User: The target is a septum formation initiator family protein from Corynebacterium.

Target sequence: MTVTDKDLATVGQQLGRTPRGVLEVSYYTPDGQPAVIKTTPKLEDGTPFPTLYYLTDPRLTAEASRLEVAHVMKWMEARLADDADLARDYRAAHEHYLAERNKIADLGTDFSGGGMPDRVKCLHVLIAYALAEGSQHFRLGTEAVALAAEHAQLRGSAIPADWPSVADLGIDMDQFDFSNT

Starting nanobody, numbered sequentially: QVQLVESGGGLVQAGDSLRLSCAASGRTSSDDSVGWFRQALGKEREFVAVISGGDDEIYYTDSVKGRFTISRDNAKNTVYLQMNSLKPEDTAVYYCARTRGSYDGYGFFPDDYAYWGQGTQVTVSS

Predicted complex (target, then binder):
Amino acid sequence: MTVTDKDLATVGQQLGRTPRGVLEVSYYTPDGQPAVIKTTPKLEDGTPFPTLYYLTDPRLTAEASRLEVAHVMKWMEARLADDADLARDYRAAHEHYLAERNKIADLGTDFSGGGMPDRVKCLHVLIAYALAEGSQHFRLGTEAVALAAEHAQLRGSAIPADWPSVADLGIDMDQFDFSNT
Amino acid sequence: QVQLVESGGGLVQAGDSLRLSCAASGRTSSDDSVGWFRQALGKEREFVAVISGGDDEIYYTDSVKGRFTISRDNAKNTVYLQMNSLKPEDTAVYYCARTRGSYDGYGFFPDDYAYWGQGTQVTVSS
């Protein structure tokens, strides 16, 4: 994953601005679009950029916002309080994210992203992280991607065809109200 | 529609303190990032400080760490920048800015911000 001029141009179109601090594209969609970039935590002028994995595909960013409006984050956060294994998994994801970012540059903060380890504040961050690193260890990120795949019908286009389904994860889609999204 | 108004700038001597205020009117969200930028004569607008949306994570540019403190008073819908131990190189027009939600950007770049104030001049003489 090095970044090409073509990919940078596509990312610029996706974001509507010139991308900064791009180290690589961490995830390409099955239909060939760059969708997650890895960014430097600190630019040469000292500006911090704590988001290690940044979601760029508009289909994914729009769906992340729809899931947020549907209160998916509150549902996830409530489960962190009630499920010690999930809380442990989420804290491990936080520590790994922070460790990977610190290999590039130390920002002097314990904040990783997306509300980790105790809150769920941004599904865009969780989706980007899970797509960049895969579905094997980060349960809430895996769930966020699966929800997006199901609700927005993105399996095989923006999301890998073999990503766990909401059924595989034991998630009942009927619990969510998407009528206001 | 959000309107931002800065105040508190002025002419001071090196080593002095100033407190800038940024009052917001209109619809705001706790998920917005709120930040300060500055622009010295002949230079580009640069990031100074931000309260990142939602959980009040705070970041500073390296040159102001330990000297500047950003804070917020939600009852007054106002953000402050306390500037201590001012140096001549802090001389600039200071702008406050606010994002439209947490994902519009983390608040480190001007492009992240939907709303800007008009700016307040800070001049630090040696």

Expert: Every structure and binding outcome discussed here is a computational prediction rather than a measurement.

User: What is the expected effect of proline in place of the binder's Gly107, in CDR3? The parent sequence has no reliable pose to read contacts from.

Expert: It is expected to diminish binding. This design has no dependable pose either, so the cause is unclear.

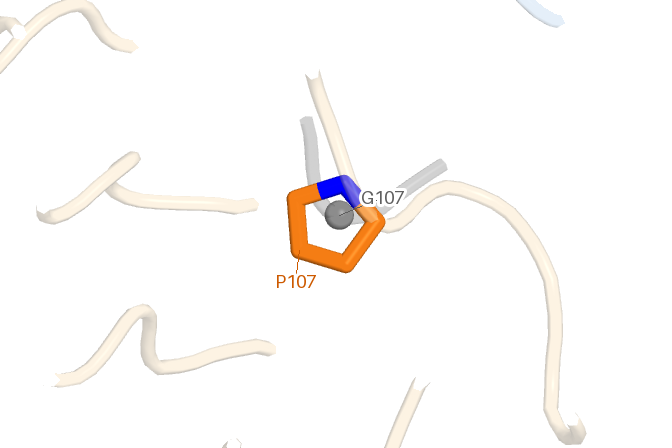
Proline in place of Gly107, with old side chains gray, new ones orange and target residues blue, though none is close enough to draw here. In every panel, a dashed line is a polar contact in that particular model; a bond that most other predictions lack is treated as absent in the text.

User: Tell me whether affinity rises or falls with leucine in place of Tyr103 and aspartate in place of Phe108, whose contacts are likewise unknown.

Expert: Predicted affinity falls. Removing these two CDR3 rings leaves the placement uncertain, and neither edit can be singled out.

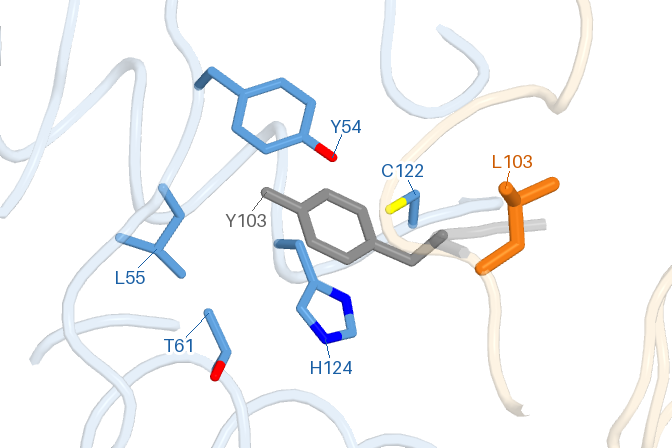
Leucine in place of Tyr103, with target Tyr54, Cys122 and His124.

User: Is binding lost with phenylalanine in place of Tyr106 and arginine in place of Phe109, also without known contacts?

Expert: Yes, predicted binding declines. No trustworthy pose emerges to explain why.

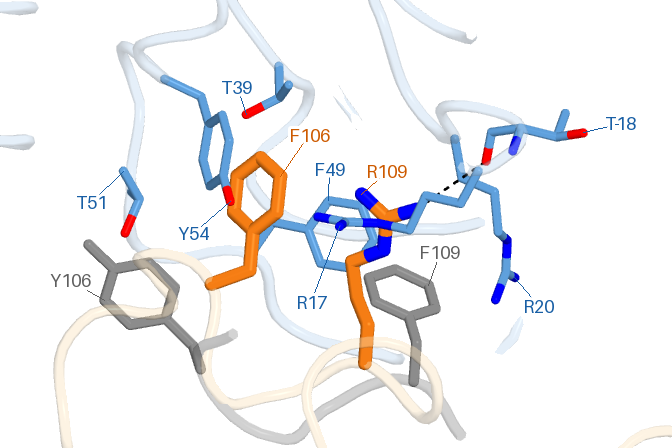
Phenylalanine at 106 and arginine at 109, with target Arg20, Phe49 and Thr51.

User: Does the still unplaced binder lose affinity with isoleucine in place of Tyr103 and proline in place of Gly105?

Expert: No, it gains greatly in predicted affinity and becomes the parent sequence. A credible pose appears, although Ile103 makes no consistent contact and Pro105 only grazes target Thr51. Proline restricts the backbone, so the pair may help by shaping CDR3.

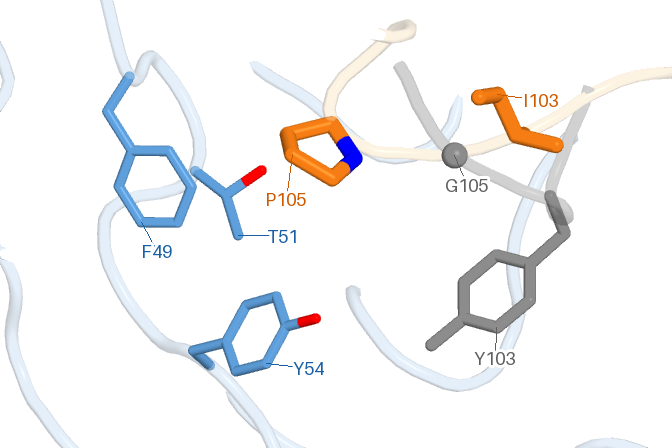
Isoleucine at 103 and proline at 105, with target Phe49, Thr51 and Tyr54, the old binder overlaid on the new pose.

User: Is it true that tyrosines in place of Ser52, in CDR2, and Phe109 leave binding unaffected? Ser52 brushes target Lys121, while Phe109 rests against target Arg20, Leu43 and Phe49.

Expert: No, predicted binding drops. Tyr52 reaches target Phe111, but Tyr109 keeps only Arg20 and Phe49. Its hydroxyl may suit the greasy Leu43 poorly, though either edit could be responsible.

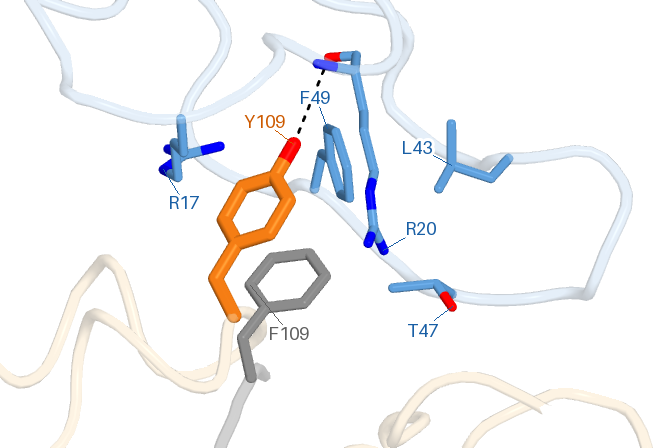
Tyrosine in place of Phe109, with target Arg20, Leu43 and Phe49.

User: What should I expect from aspartate in place of Gly54, which skims target Arg119, and histidine in place of Phe109, on its three-residue patch?

Expert: Binding is expected to diminish sharply, and the pose becomes unreliable. Histidine is probably too polar for that patch, and CDR2 may also need glycine's flexibility.

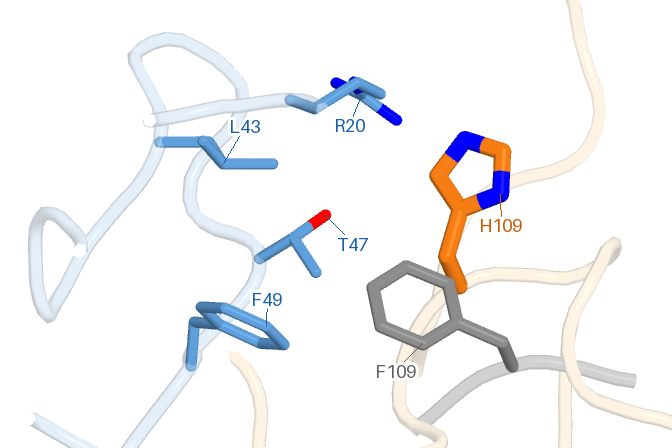
Histidine in place of Phe109, with target Arg20, Leu43 and Phe49.

User: Does leucine in place of Phe108 gain or lose affinity? That ring lies against target Pro48 and Pro50.

Expert: It loses predicted affinity, even though Leu108 touches both prolines and adds target Phe49. This lone edit suggests that a flat aromatic face fits the proline rings better than a branched chain.

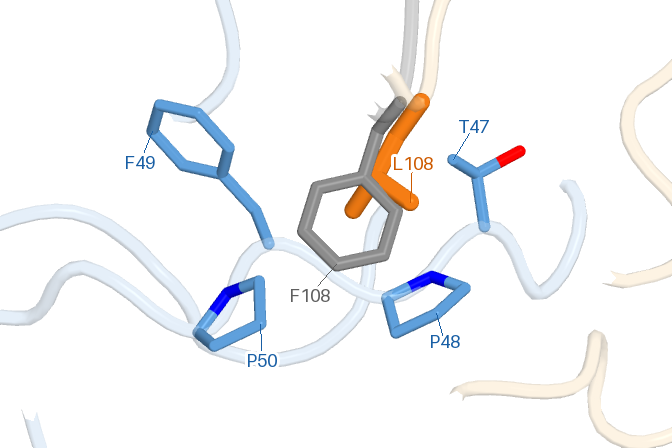
Leucine in place of Phe108, with target Pro48, Phe49 and Pro50.

User: Is binding lost with valine in place of Pro105, lightly touching target Thr51, and tyrosine in place of Phe108, on the target prolines?

Expert: Yes, modelled binding declines steeply, leaving no dependable pose. Valine may loosen the loop, or the added hydroxyl may fit badly.

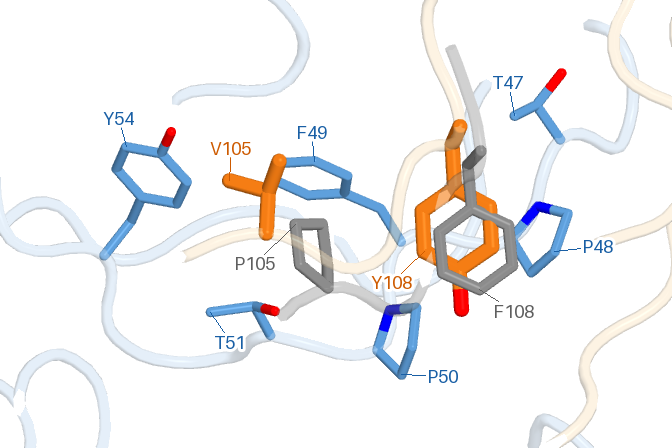
Valine at 105 and tyrosine at 108, with target Pro48, Pro50 and Thr51.

User: Does affinity suffer with leucine in place of Phe108 and methionine in place of Phe109, which together cover target Pro48 to Pro50, Arg20 and Leu43?

Expert: Yes, predicted affinity is lost. Leu108 has no stable contact, Met109 keeps only Arg20, and binder Tyr59 leaves Pro48. A new salt bridge from binder Asp112 to target Arg17 apparently cannot replace the aromatic packing.

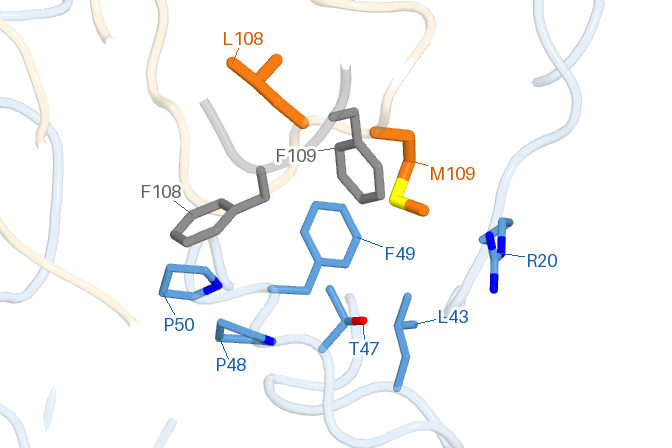
Leucine at 108 and methionine at 109, with target Arg20, Leu43 and Pro48 to Pro50.

User: Would binding be unaffected by glutamine in place of Asp55 and arginine in place of Tyr59? In CDR2, Asp55 forms a salt bridge with target Lys121, and Tyr59 sits on target Pro48, Pro50 and Thr109.

Expert: No, computed binding drops heavily and the pose becomes uncertain. Removing a charge pair while putting a charge on a largely nonpolar surface could hurt twice over.

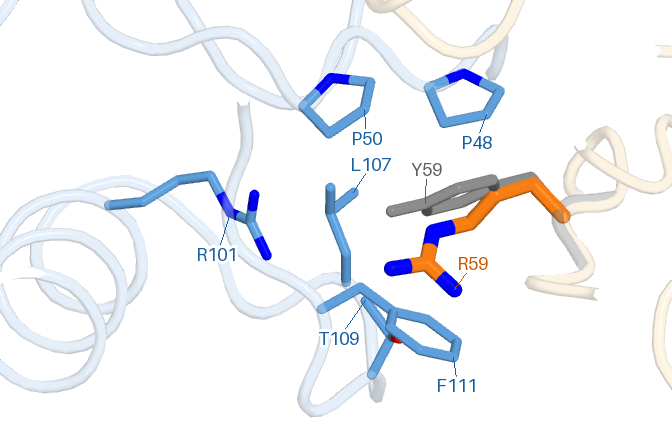
Arginine in place of Tyr59, overlaid on the earlier pose, with target Pro48, Pro50 and Thr109.

User: What is the expected effect of isoleucine in place of Glu57, which leans on target Phe111, with leucine in place of Phe108, on the prolines?

Expert: It is expected to diminish binding. Ile57 keeps Phe111, Leu108 spans Pro48 to Pro50, and binder Asp104 gains target Tyr54, but Asp55 loses its salt bridge. Leu108 is unfavorable alone, so isoleucine's share is unclear.

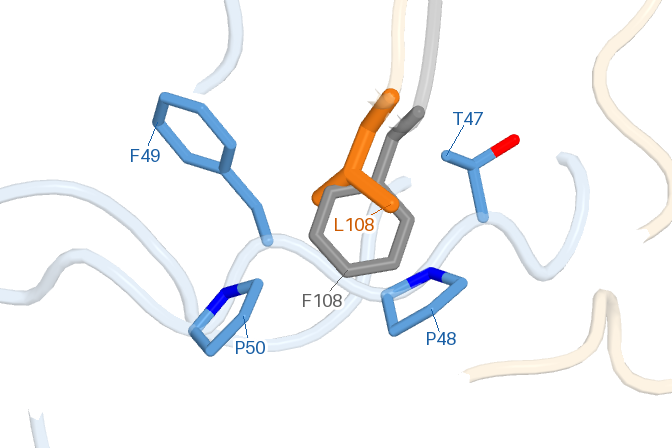
Leucine in place of Phe108, with target Thr47 to Pro50.

User: Tell me how affinity moves with glycine in place of Pro105, beside target Thr51, and arginine in place of Phe109, against target Arg20, Leu43 and Phe49.

Expert: Predicted affinity falls a long way, with no reliable pose. Glycine probably loosens the loop, and arginine may repel Arg20.

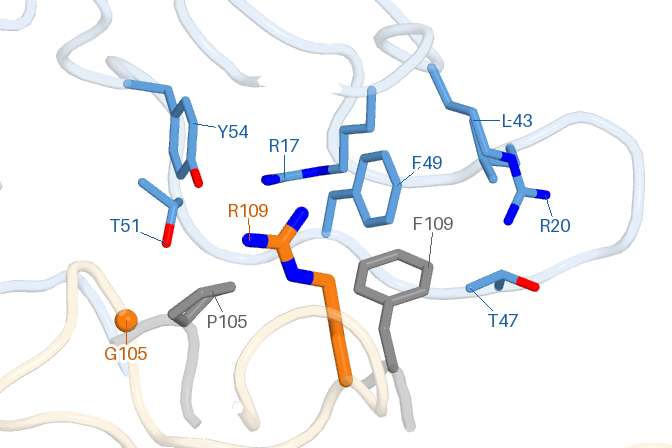
Glycine at 105 and arginine at 109, with target Arg17, Arg20, Phe49 and Thr51.

User: Is binding lost with that same glycine in place of Pro105 and histidine in place of Phe109?

Expert: Yes, predicted binding declines markedly, again without a settled pose. Histidine is mostly neutral, so repulsion alone seems insufficient to explain both designs. Lost rigidity or lost hydrophobic packing would fit both.

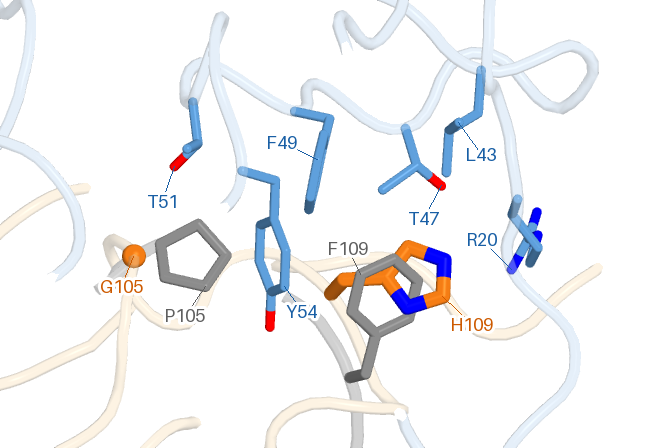
Glycine at 105 and histidine at 109, with target Leu43, Phe49 and Thr51.

User: Does the binder lose affinity with phenylalanine in place of Ile58 and glutamate in place of Asp111? Ile58 just reaches target Phe111, and Asp111 has no consistent partner.

Expert: No, it gains predicted affinity, and this design becomes the parent sequence. Phe58 packs against target Phe111, as does binder Tyr59, which also hydrogen bonds to its backbone. Glu111 forms a salt bridge with target Arg20. The broader ring and longer acid plausibly both help.

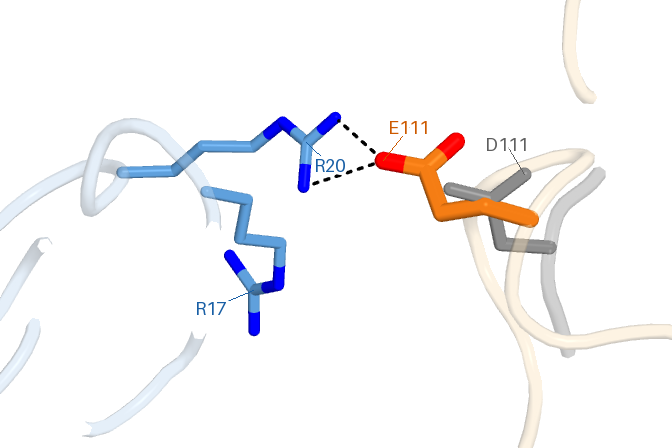
Glutamate in place of Asp111, with target Arg17 and Arg20.

User: Is it true that threonine in place of Ile103 and leucine in place of Tyr106 leave binding unaffected? Ile103 now contacts target Tyr54, Thr61 and His124, while Tyr106 brushes target Pro50.

Expert: Yes, predicted binding is essentially unaffected, and the parent sequence stays. Neither new residue holds a contact, and binder Tyr59 loses target Thr109 and its hydrogen bond. These contacts seem dispensable here.

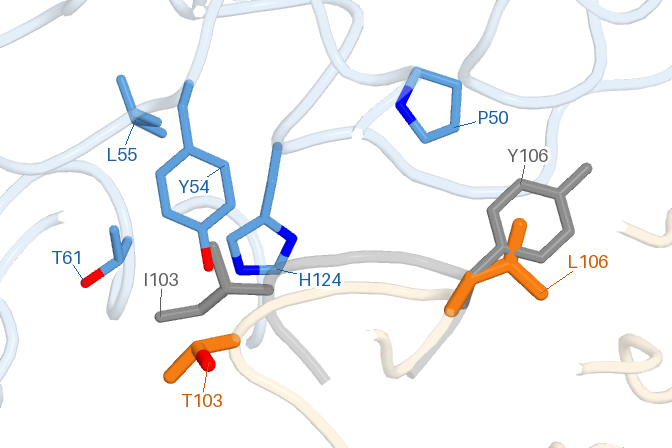
Threonine at 103 and leucine at 106, with target Pro50, Tyr54 and His124.

User: What should I expect from histidine in place of Tyr106, at the edge of target Pro50, and isoleucine in place of Phe109, on its usual patch?

Expert: Binding is expected to diminish greatly. His106 grazes target Thr51, while Ile109 touches target Arg17, Arg20 and Phe49 but misses Leu43. Tyr59 loses the same two contacts as in the previous design, so suspicion falls on the missing ring at 109, though His106 may contribute.

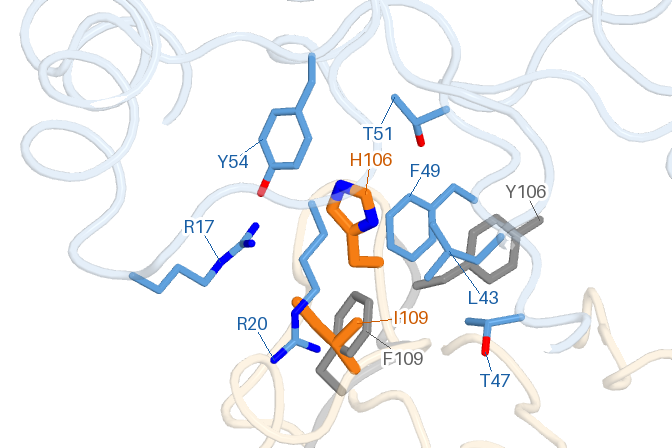
Histidine at 106 and isoleucine at 109, with target Arg17, Arg20, Phe49 and Thr51.

User: Do alanines in place of Phe58 and Pro105 gain or lose affinity? Phe58 meets target Phe111, and Pro105 now lies against target Cys122 and Val125.

Expert: They lose a great deal of predicted affinity, and the pose shifts. Ala58 holds no contact and Ala105 only skims target Tyr54. Binder Tyr106 gains target Thr51, but Asp55 loses Lys121 and Tyr59 loses Thr109. Alanine likely supplies too little surface or rigidity.

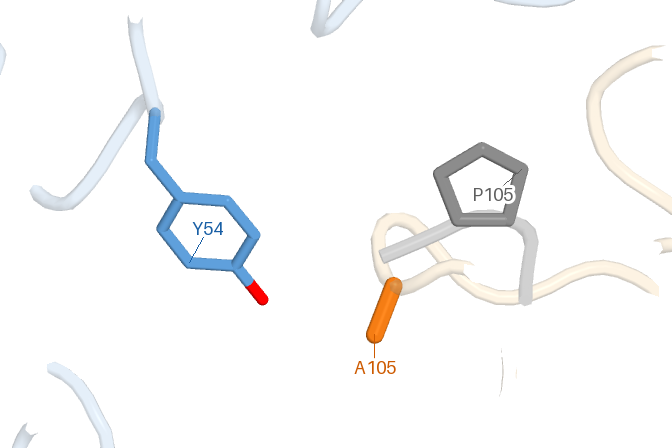
Alanine in place of Pro105, with target Tyr54, the old binder overlaid on the new pose.

User: Is binding lost with glutamate in place of Asp56, which lightly touches target Phe111?

Expert: No, predicted binding improves, and the edit is kept. One extra methylene apparently lets Glu56 form salt bridges with both target Arg119 and Lys121. Binder Asp55 gives up Lys121 and Tyr59 loses Thr109, but binder Ser102 gains Lys121, and Asp104 meets target Gly113 and hydrogen bonds to the Gly114 backbone.

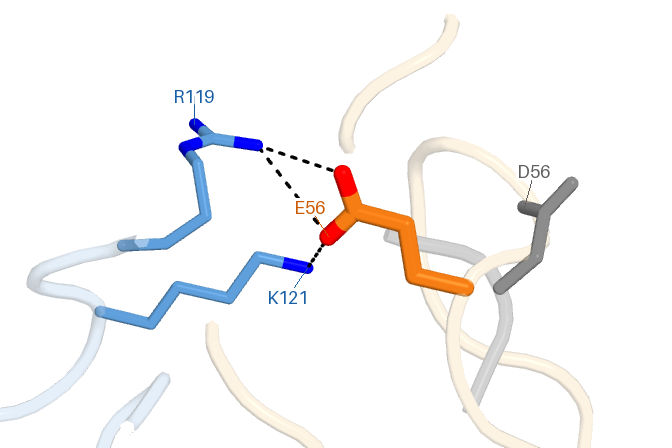
Glutamate in place of Asp56, with target Arg119 and Lys121.

User: Which design is best overall?

Expert: That last one, carrying Glu56, Phe58, Ile103, Pro105 and Glu111. It has a confidently modelled interface and is predicted to bind far better than the start.

Final sequence: QVQLVESGGGLVQAGDSLRLSCAASGRTSSDDSVGWFRQALGKEREFVAVISGGDEEFYYTDSVKGRFTISRDNAKNTVYLQMNSLKPEDTAVYYCARTRGSIDPYGFFPEDYAYWGQGTQVTVSS

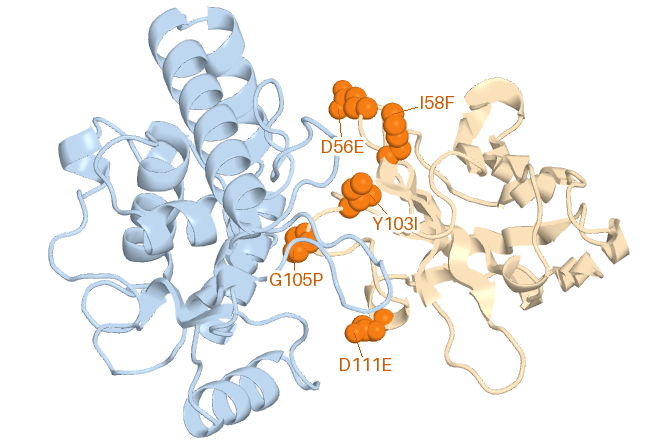
The final complex, target pale blue and binder pale orange, with side chains that differ from the start as orange spheres.

User: What does this target want from a binder?

Expert: The predictions favor aromatic packing flanked by long acidic side chains. Binder Phe108 and Tyr59 cover target Pro48 and Pro50, Phe109 covers Arg20, Leu43 and Phe49, and Phe58 meets target Phe111. Glutamate at binder position 56 reaches target Arg119 and Lys121, and at 111 reaches Arg17 and Arg20. Framework Asp62 adds a salt bridge to target Lys42. Proline is favored at binder position 105, ending up against target Thr51 and Tyr54, while 103 and 106 appear more tolerant.

The predictions argue against leucine at 108 and against replacing Pro105 or Phe109, although those two are only ever replaced alongside other edits.